# A helical minibinder against a Ramlibacter spore coat protein U domain

The starting design is an 88-residue minibinder with three helices, and the model cannot say with confidence how it sits on its target, a spore coat protein U domain-containing protein from Ramlibacter sp. All structures and binding changes described here are computational predictions, not experimental observations.

Target sequence: MTRLKFTRIASVAAAAALACSFASADTGSMAVSANVVGTCKLVSVPPLPFGTLDQVIAPAVDPTAVNVTYRCTKNTAPATFTVGASNTGTFIGLLANITTPGDTIAYTITWTAPTTGGSGLGTGITAVNVPLSGHMLGASYQNVTAGSYAQAVAVVITP

Starting binder sequence: DNPQSRDKRNAYRELISEILREAIRQGNEEHVRLLTRMLRKLRRIKASLSRAELNRAIQRLVADYARASAREARRQRRRRRRRRRRQQ

Predicted starting complex, target first:
């Protein structure tokens, strides 16, 4: 009775139990993906009012410039910016008499094409300004019929 | 000649001429070409037209300008896409 075989068997069983306890983890790699499409959004397209026109004096009218504003995806600059389908920095418009149809009043809108890249589309992101300047000659409106004059002018931005 | 129509045509001519002078100052070759074409067509409008006829003629010129500007925008987008591909 000189050897504790149970102690060595217990050590081997404990080692085997430890090996079973450390069963190797099987690991895999999950491919996770997303796509973000570069985009631009107009934030504000304010009206451009020429106001009440004085036919007696008939001055040229240059209203205060109005800001069209936009956001784009971070580091996405507008590829195009058009006003009334014009990309030249000038739109030539015709206001129509909506009270008594017939007469029109010529005017222009001018702007500098925006090149500033976006900083994101979140509502807290400062939108980029595009100042639009109107111009109308007195001779364009001096002899038109009375009424309210209007034109709907599309502003389009693309990434 | 219809004096009101002549005066209105002349007012449009002056307006377009102001824009053309600015386009020349900026070196905007595409815009200069478009405006020069528009002025040429405007000079062909008869001074004898009624006010309604003149209004329609001017509306057609503005529409032609807008269509020509849209075509130039599409050409410029194609050129930028080709440049980006070459830089890859």
């Amino acid at each position: 009775m000189t050897r504790l075989k149970f102690t060595r068997i217990a050590s081997v069983a404990a080692a085997a139990a430890l090996a079973c306890s450390f069963a190797s983890a099987d690991t895999g790699s999950m491919a996770v993906s997303a796509n973000v499409v570069g985009t631009c959004k107009l934030v504000s397209v304010p009206p451009l009012p020429f106001g009440t026109l004085d036919q007696v004096i008939a001055p040229a009218v240059d209203p205060t410039a109005v800001n069209v504003t936009y956001r784009c995806t971070k580091n996405t600059a507008p590829a195009t910016f058009t006003v009334g389908a014009s990309n030249t920095g000038t739109f030539i418009g015709l206001l129509a008499n909506i009270t008594t149809p017939g007469d029109t009043i010529a005017y222009t809108i001018t702007w500098t094409a925006p090149t500033t890249g976006g900083s994101g589309l979140g509502t807290g992101i400062t939108a980029v300004n595009v100042p639009l300047s109107g111009h109308m000659l007195g001779a364009s409106y001096q002899n038109v019929t009375a009424g309210s004059y209007a034109q709907a002018v599309a502003v389009v931005i693309t990434p | 000649d219809n004096p009101q129509s002549r005066d209105k045509r002349n007012a449009y001519r002056e307006l377009i001429s102001e824009i053309l002078r600015e386009a020349i100052r900026q070196g905007n070759e595409e815009h200069v070409r478009l405006l020069t074409r528009m002025l040429r067509k405007l000079r062909r409008i008869k001074a004898s037209l009624s006010r309604a006829e003149l209004n329609r003629a001017i509306q057609r010129l503005v529409a032609d300008y807008a269509r020509a500007s849209a075509r130039e925008a599409r050409r410029q987008r194609r050129r930028r896409r080709r440049r980006r591909r070459r830089q890859q």

Each mutant makes one change to the best design so far and is compared with that design.

## The binder's helices and loop

N28Y, applied to the starting design, is predicted to yield a looser binder. It replaces a small polar side chain in a binder loop with a large aromatic one. Neither version has a reliable placement on the target, so contacts cannot explain the difference.

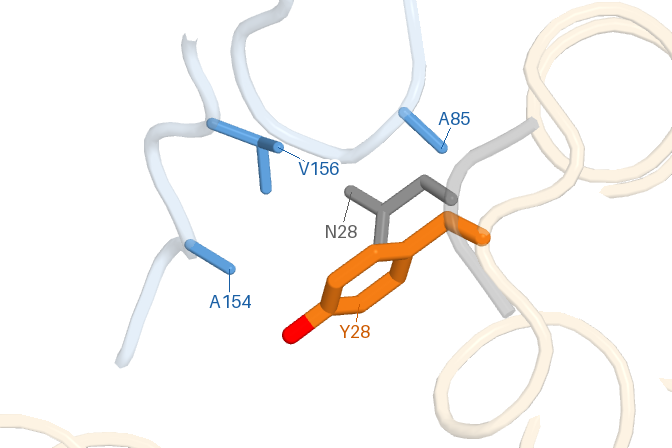
N28Y with the old binder laid onto the new pose, showing the old side chain in gray, the new one in orange, and target Ala85, Ala154 and Val156 in blue. Only one of the repeated predictions is pictured each time, with dashes for its possible hydrogen bonds; some don't hold up in repeat predictions, and the text doesn't count them.

The L15Y variant, modelled in complex with the target, is seemingly a weaker binder. Tyrosine brings a rigid ring and a hydroxyl to helix 1 in place of an aliphatic side chain, and the binder's position remains uncertain.

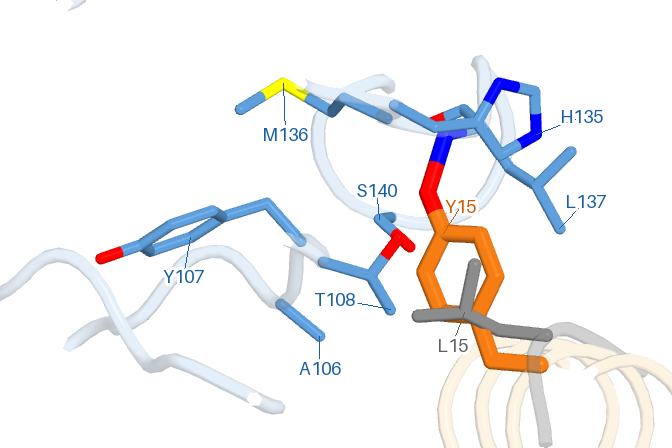
L15Y with target residues including Ala106, Tyr107, Thr108 and Leu137.

For L15V, the computed effect on binding is unfavorable. Valine stays hydrophobic but is shorter and less suited to a helix. With both a larger and a smaller replacement faring worse, leucine's shape may matter here, though there is no dependable pose to check this against.

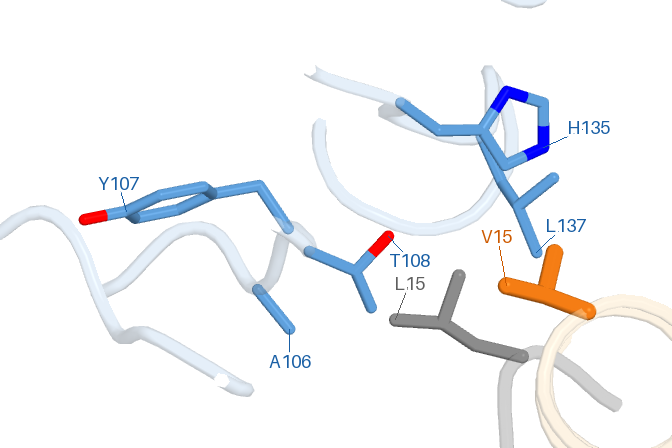
L15V with target Ala106, Tyr107, Thr108, His135 and Leu137.

The model says Y12R weakens the interface. An aromatic ring on helix 1 gives way to a flexible, positively charged chain. That could remove useful packing surface, but the docking is too uncertain to tell.

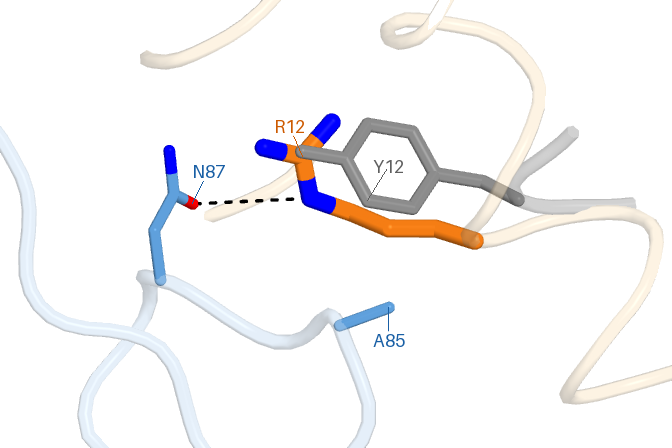
Y12R with the old binder laid onto the new pose, alongside target Ala85 and Asn87.

N55T, in helix 3, is expected to yield a looser binder. Threonine lacks asparagine's amide and branches close to the backbone, which alters its options for hydrogen bonding. The complex stays poorly defined, so no particular bond can be blamed.

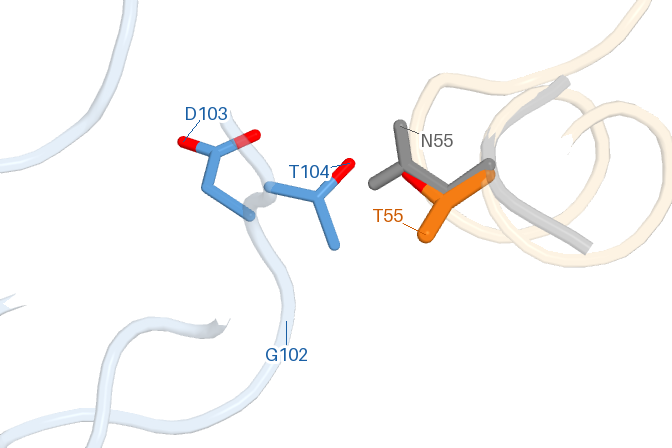
N55T with target Gly102, Asp103 and Thr104.

Modelled with the target, the E14R variant appears to bind more weakly. It turns a negative charge on helix 1 into a positive one without settling the binder onto a site.

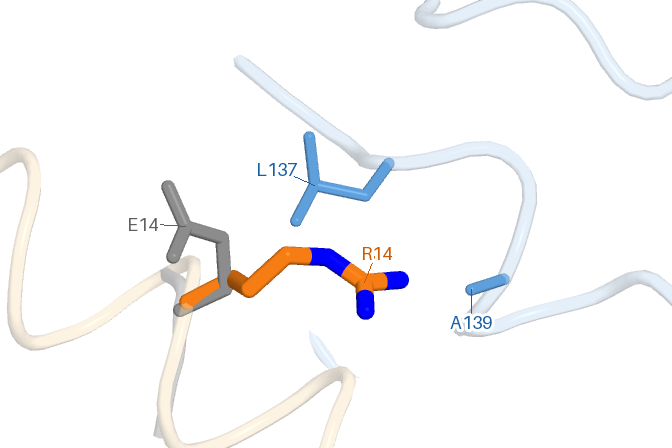
E14R with target Leu137 and Ala139.

The predicted call on K8L is unfavorable. Leucine removes a charged hydrogen-bond donor from helix 1 and adds hydrophobic surface, but again no trustworthy pose emerges. The starting design remains the best design so far.

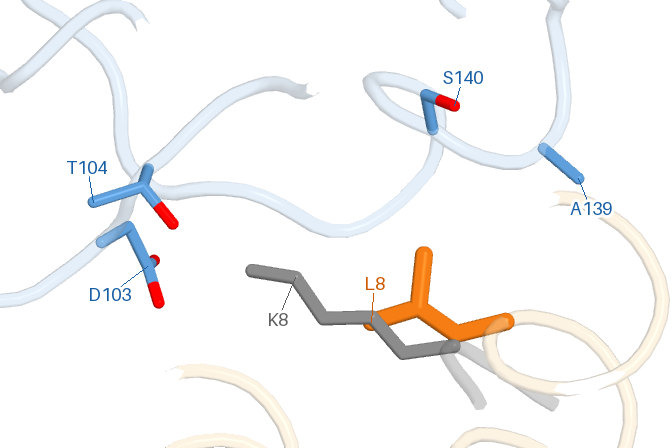
K8L with target Asp103, Thr104, Ala139 and Ser140.

## Helices 1 and 3 along the target's strands

The model says I19V strengthens the interface, and the change is carried forward. The binder now has a defined pose, with Val19 in helix 1 resting against Thr90 on a target strand. Valine keeps isoleucine's branched, hydrophobic character with one carbon fewer, which may let the helix lie closer to the strand. The earlier design offers no reliable contacts against which to test that idea.

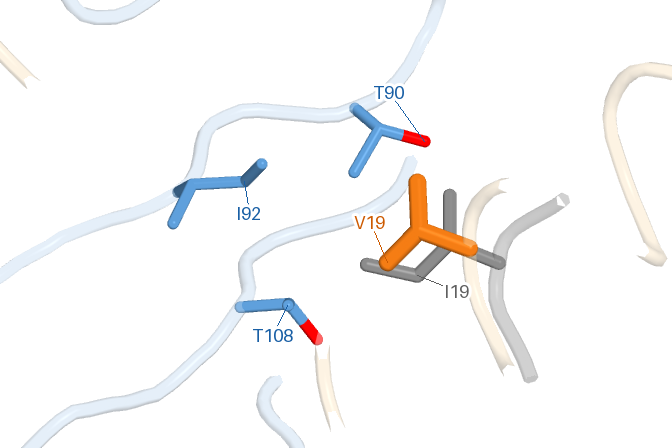
I19V with target Thr90, Ile92 and Thr108.

Q59M, applied to the I19V design, is predicted to yield a much looser binder. Binder Gln59 in helix 3 lies against target Leu94, and with methionine the model loses confidence in the pose. Methionine would seem a natural partner for leucine, so that contact does not explain the loss. The position may need a polar tip.

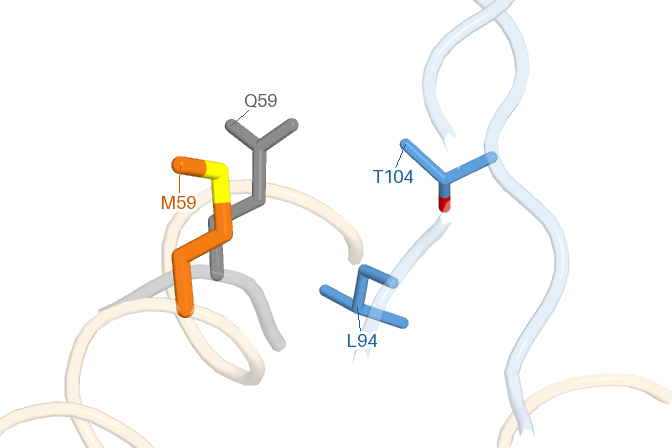
Q59M with target Leu94 and Thr104.

The L15N variant, as modelled, is seemingly a far weaker binder. In the best design so far, binder Leu15 nestles against target Ala106, Tyr107, Thr108 and Leu137. With asparagine, the binder no longer docks convincingly. A short polar amide probably covers this patch poorly and is costly to bury. The same patch suggests why tyrosine and valine fare worse in the starting design: one may be too bulky and the other too short.

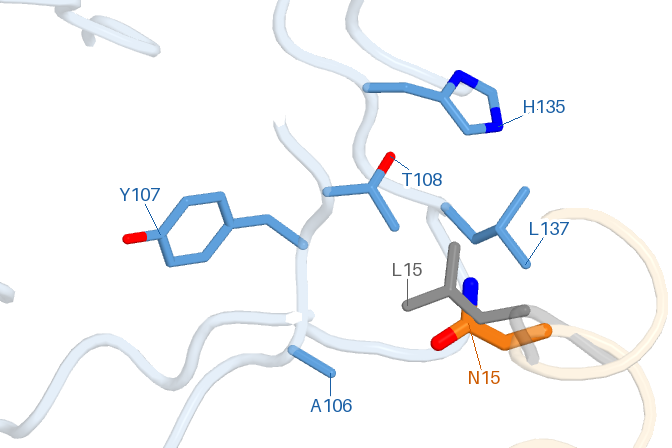
The L15N variant laid onto the earlier design's pose, with target Ala106, Tyr107, Thr108, His135 and Leu137.

For A66V, the computed verdict on binding is unfavorable. Binder Ala66 in helix 3 only grazes target Gly84 and Ala85, and valine leaves the placement uncertain. Its branching adds bulk right beside the helix backbone, where it may crowd the target or strain the helix.

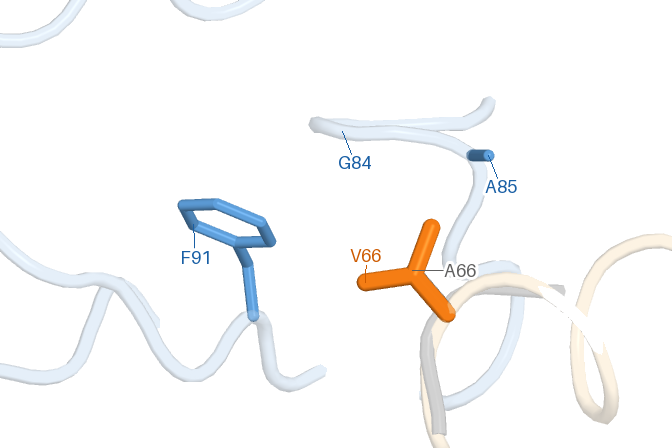
A66V with target Gly84, Ala85 and Phe91.

According to the model, A66Q greatly strengthens the interface, and it joins I19V in the best design so far. Where alanine hardly reaches the target, Gln66 packs against target Phe91 and hydrogen-bonds to the backbone of Ile92. Unlike valine, glutamine is slim near its own backbone and carries an amide at its tip, which plausibly lets it reach the strand without crowding.

The surrounding contacts shift too. Binder Val19 gains packing against target Ile92 while binder Val62 loses it, and binder His31 and Tyr65 both lose hydrogen bonds to target Thr88. A design can therefore improve even while giving up hydrogen bonds, perhaps because the helices seat better overall.

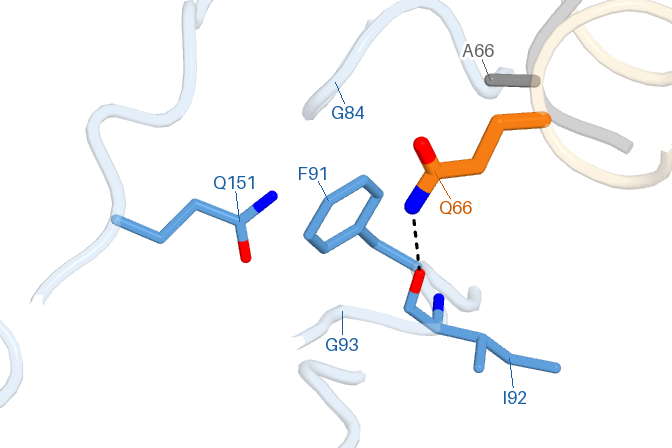
A66Q with target Gly84, Phe91, Ile92, Gly93 and Gln151.

## Contacts at target Leu137 and Thr88

E14Q is predicted to yield a binder about equivalent to the best design so far, and it is not kept. Glutamate and glutamine at this helix 1 position both lean on target Leu137. They have nearly the same shape, so the contact seems to depend on the side chain's carbon stem more than on a negative charge.

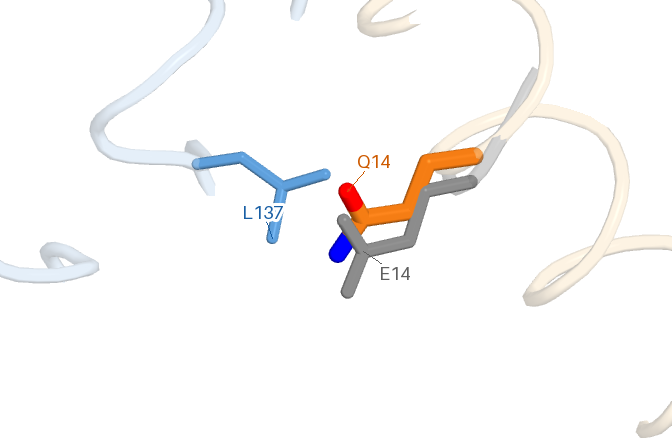
E14Q with target Leu137.

In the modelled complex, the H31Y variant looks like a weaker binder. Binder His31 in helix 2 sits against Thr88 in a target loop. Tyrosine keeps that contact and adds a hydrogen bond to target Asn87, so the contacts alone do not account for the result.

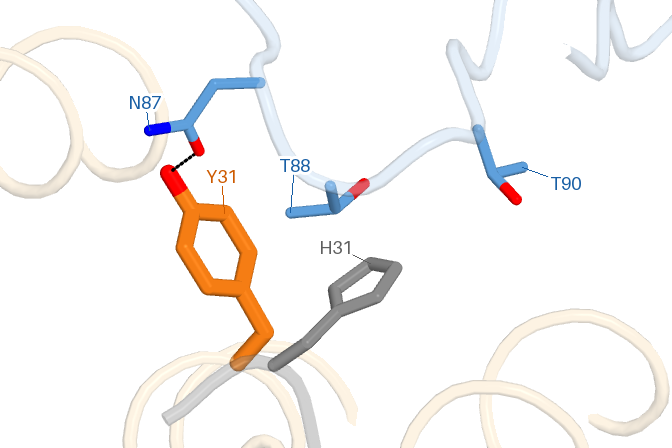
H31Y with target Asn87, Thr88 and Thr90.

The prediction for E14G is unfavorable. Without a side chain, position 14 retains only a faint contact with target Leu137. Elsewhere, binder Lys8 gains a hydrogen bond to target Thr104, and binder Ile16 replaces Val19 against target Ile92. Lost packing and glycine's tendency to destabilize helices are both plausible causes. Length alone is unlikely to be enough here, since arginine fares worse in the starting design.

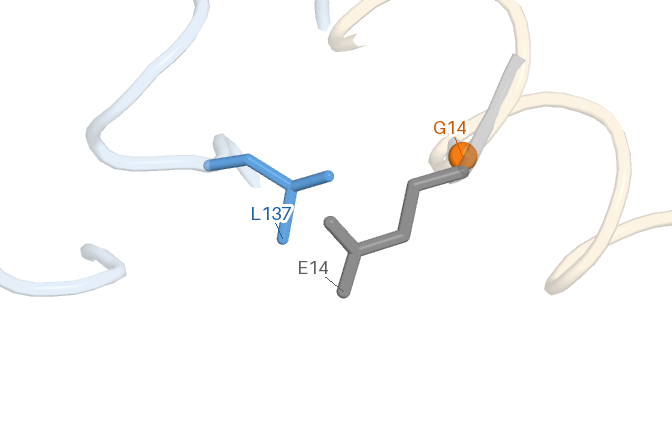
E14G with target Leu137.

## The C-terminal part of helix 3

The model says S69V strengthens the interface by a large margin, and the change is kept alongside I19V and A66Q. Binder Ser69 only brushes target Ala85, Ser86 and Thr88, whereas Val69 packs against Ser86. Valine's methyl groups probably fill a gap between helix and loop that the small, polar serine leaves open. The contrast with valine at position 66, about one turn away, shows how much the local setting matters.

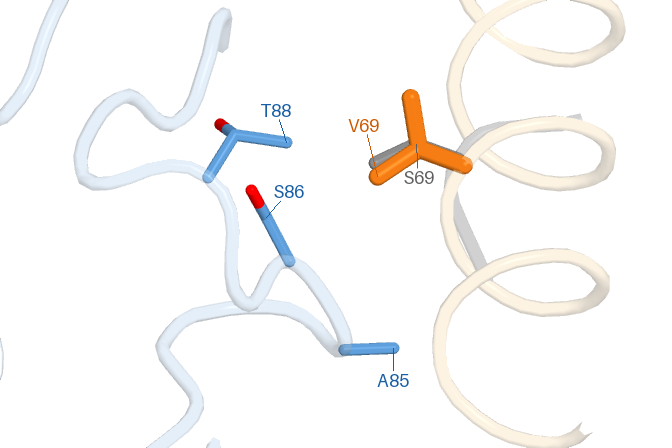
S69V with target Ala85, Ser86 and Thr88.

R77E, applied to this design, yields about the same predicted binding and is not carried forward. Binder Arg77 rests on target Thr80, which the shorter glutamate scarcely reaches, while binder Gln59 gains packing against target Leu94. Either these shifts offset each other or position 77 contributes little. Its positive charge appears dispensable.

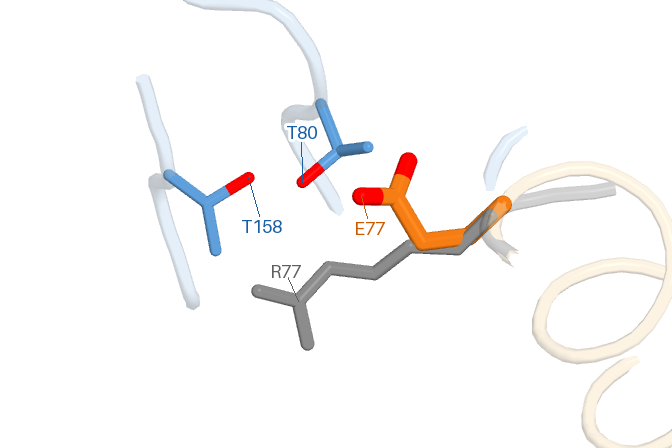
R77E with target Thr80 and Thr158.

The A70L variant, modelled with the target, is seemingly a weaker binder. Leucine, like alanine, makes only glancing contact with target Ala85, so its bulk buys no local packing. Over on helix 1, binder Tyr12 moves onto target Ile92, losing its packing with Leu94 and its hydrogen bond to Thr104. The cost may come from that distant rearrangement.

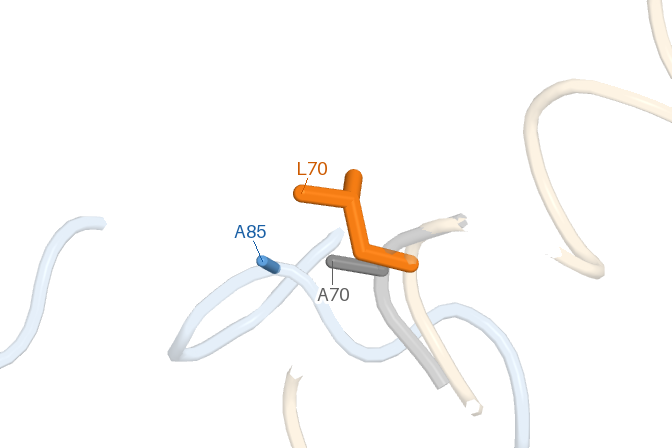
A70L with target Ala85.

## The whole interface

The best design overall carries I19V, A66Q and S69V. It is predicted to bind far better than the starting design, and its interface is modelled with confidence.

Final binder sequence: DNPQSRDKRNAYRELISEVLREAIRQGNEEHVRLLTRMLRKLRRIKASLSRAELNRAIQRLVADYQRAVAREARRQRRRRRRRRRRQQ

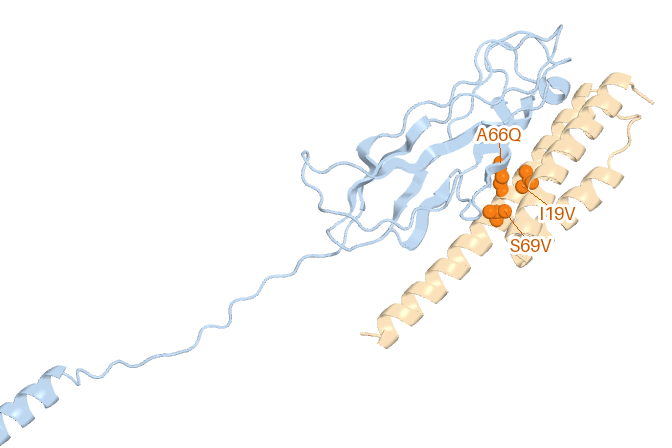
The final complex, with the target in pale blue, the binder in pale orange, and the side chains changed by I19V, A66Q and S69V as orange spheres.

The predictions favor a binder that lays helices 1 and 3 across the target strands bearing Phe91, Ile92, Leu94 and Ala106. On helix 1, they favor leucine at position 15 for the patch around target Tyr107, and a compact valine at 19 against target Thr90 and Ile92. Position 14 accepts glutamate or glutamine against target Leu137. Binder Lys8 and Tyr12 both hydrogen-bond to target Thr104 and look worth keeping, although their replacements are tested only in the uncertainly placed starting design.

On helix 3, the largest predicted gains come from a long, amide-tipped glutamine at 66, which reaches the backbone of target Ile92, and a small hydrophobic valine at 69 against target Ser86. Binder Ile58, Val62 and Tyr65 cover target Leu94 and Ile92, and binder Arg51 forms a salt bridge with target Asp103, though no mutant tests these four. Polar residues are preferred over the alternatives tried at binder Asn55, which hydrogen-bonds to target Gly102 and Asp103, and at binder Gln59, which ends up against target Thr104. Position 77 tolerates either charge.

The predictions argue against tyrosine, valine or asparagine at binder position 15, glycine or arginine at 14, methionine at 59 and valine at 66. They also disfavor the bulkier side chains tried at 28, 31 and 70, even where one adds a hydrogen bond.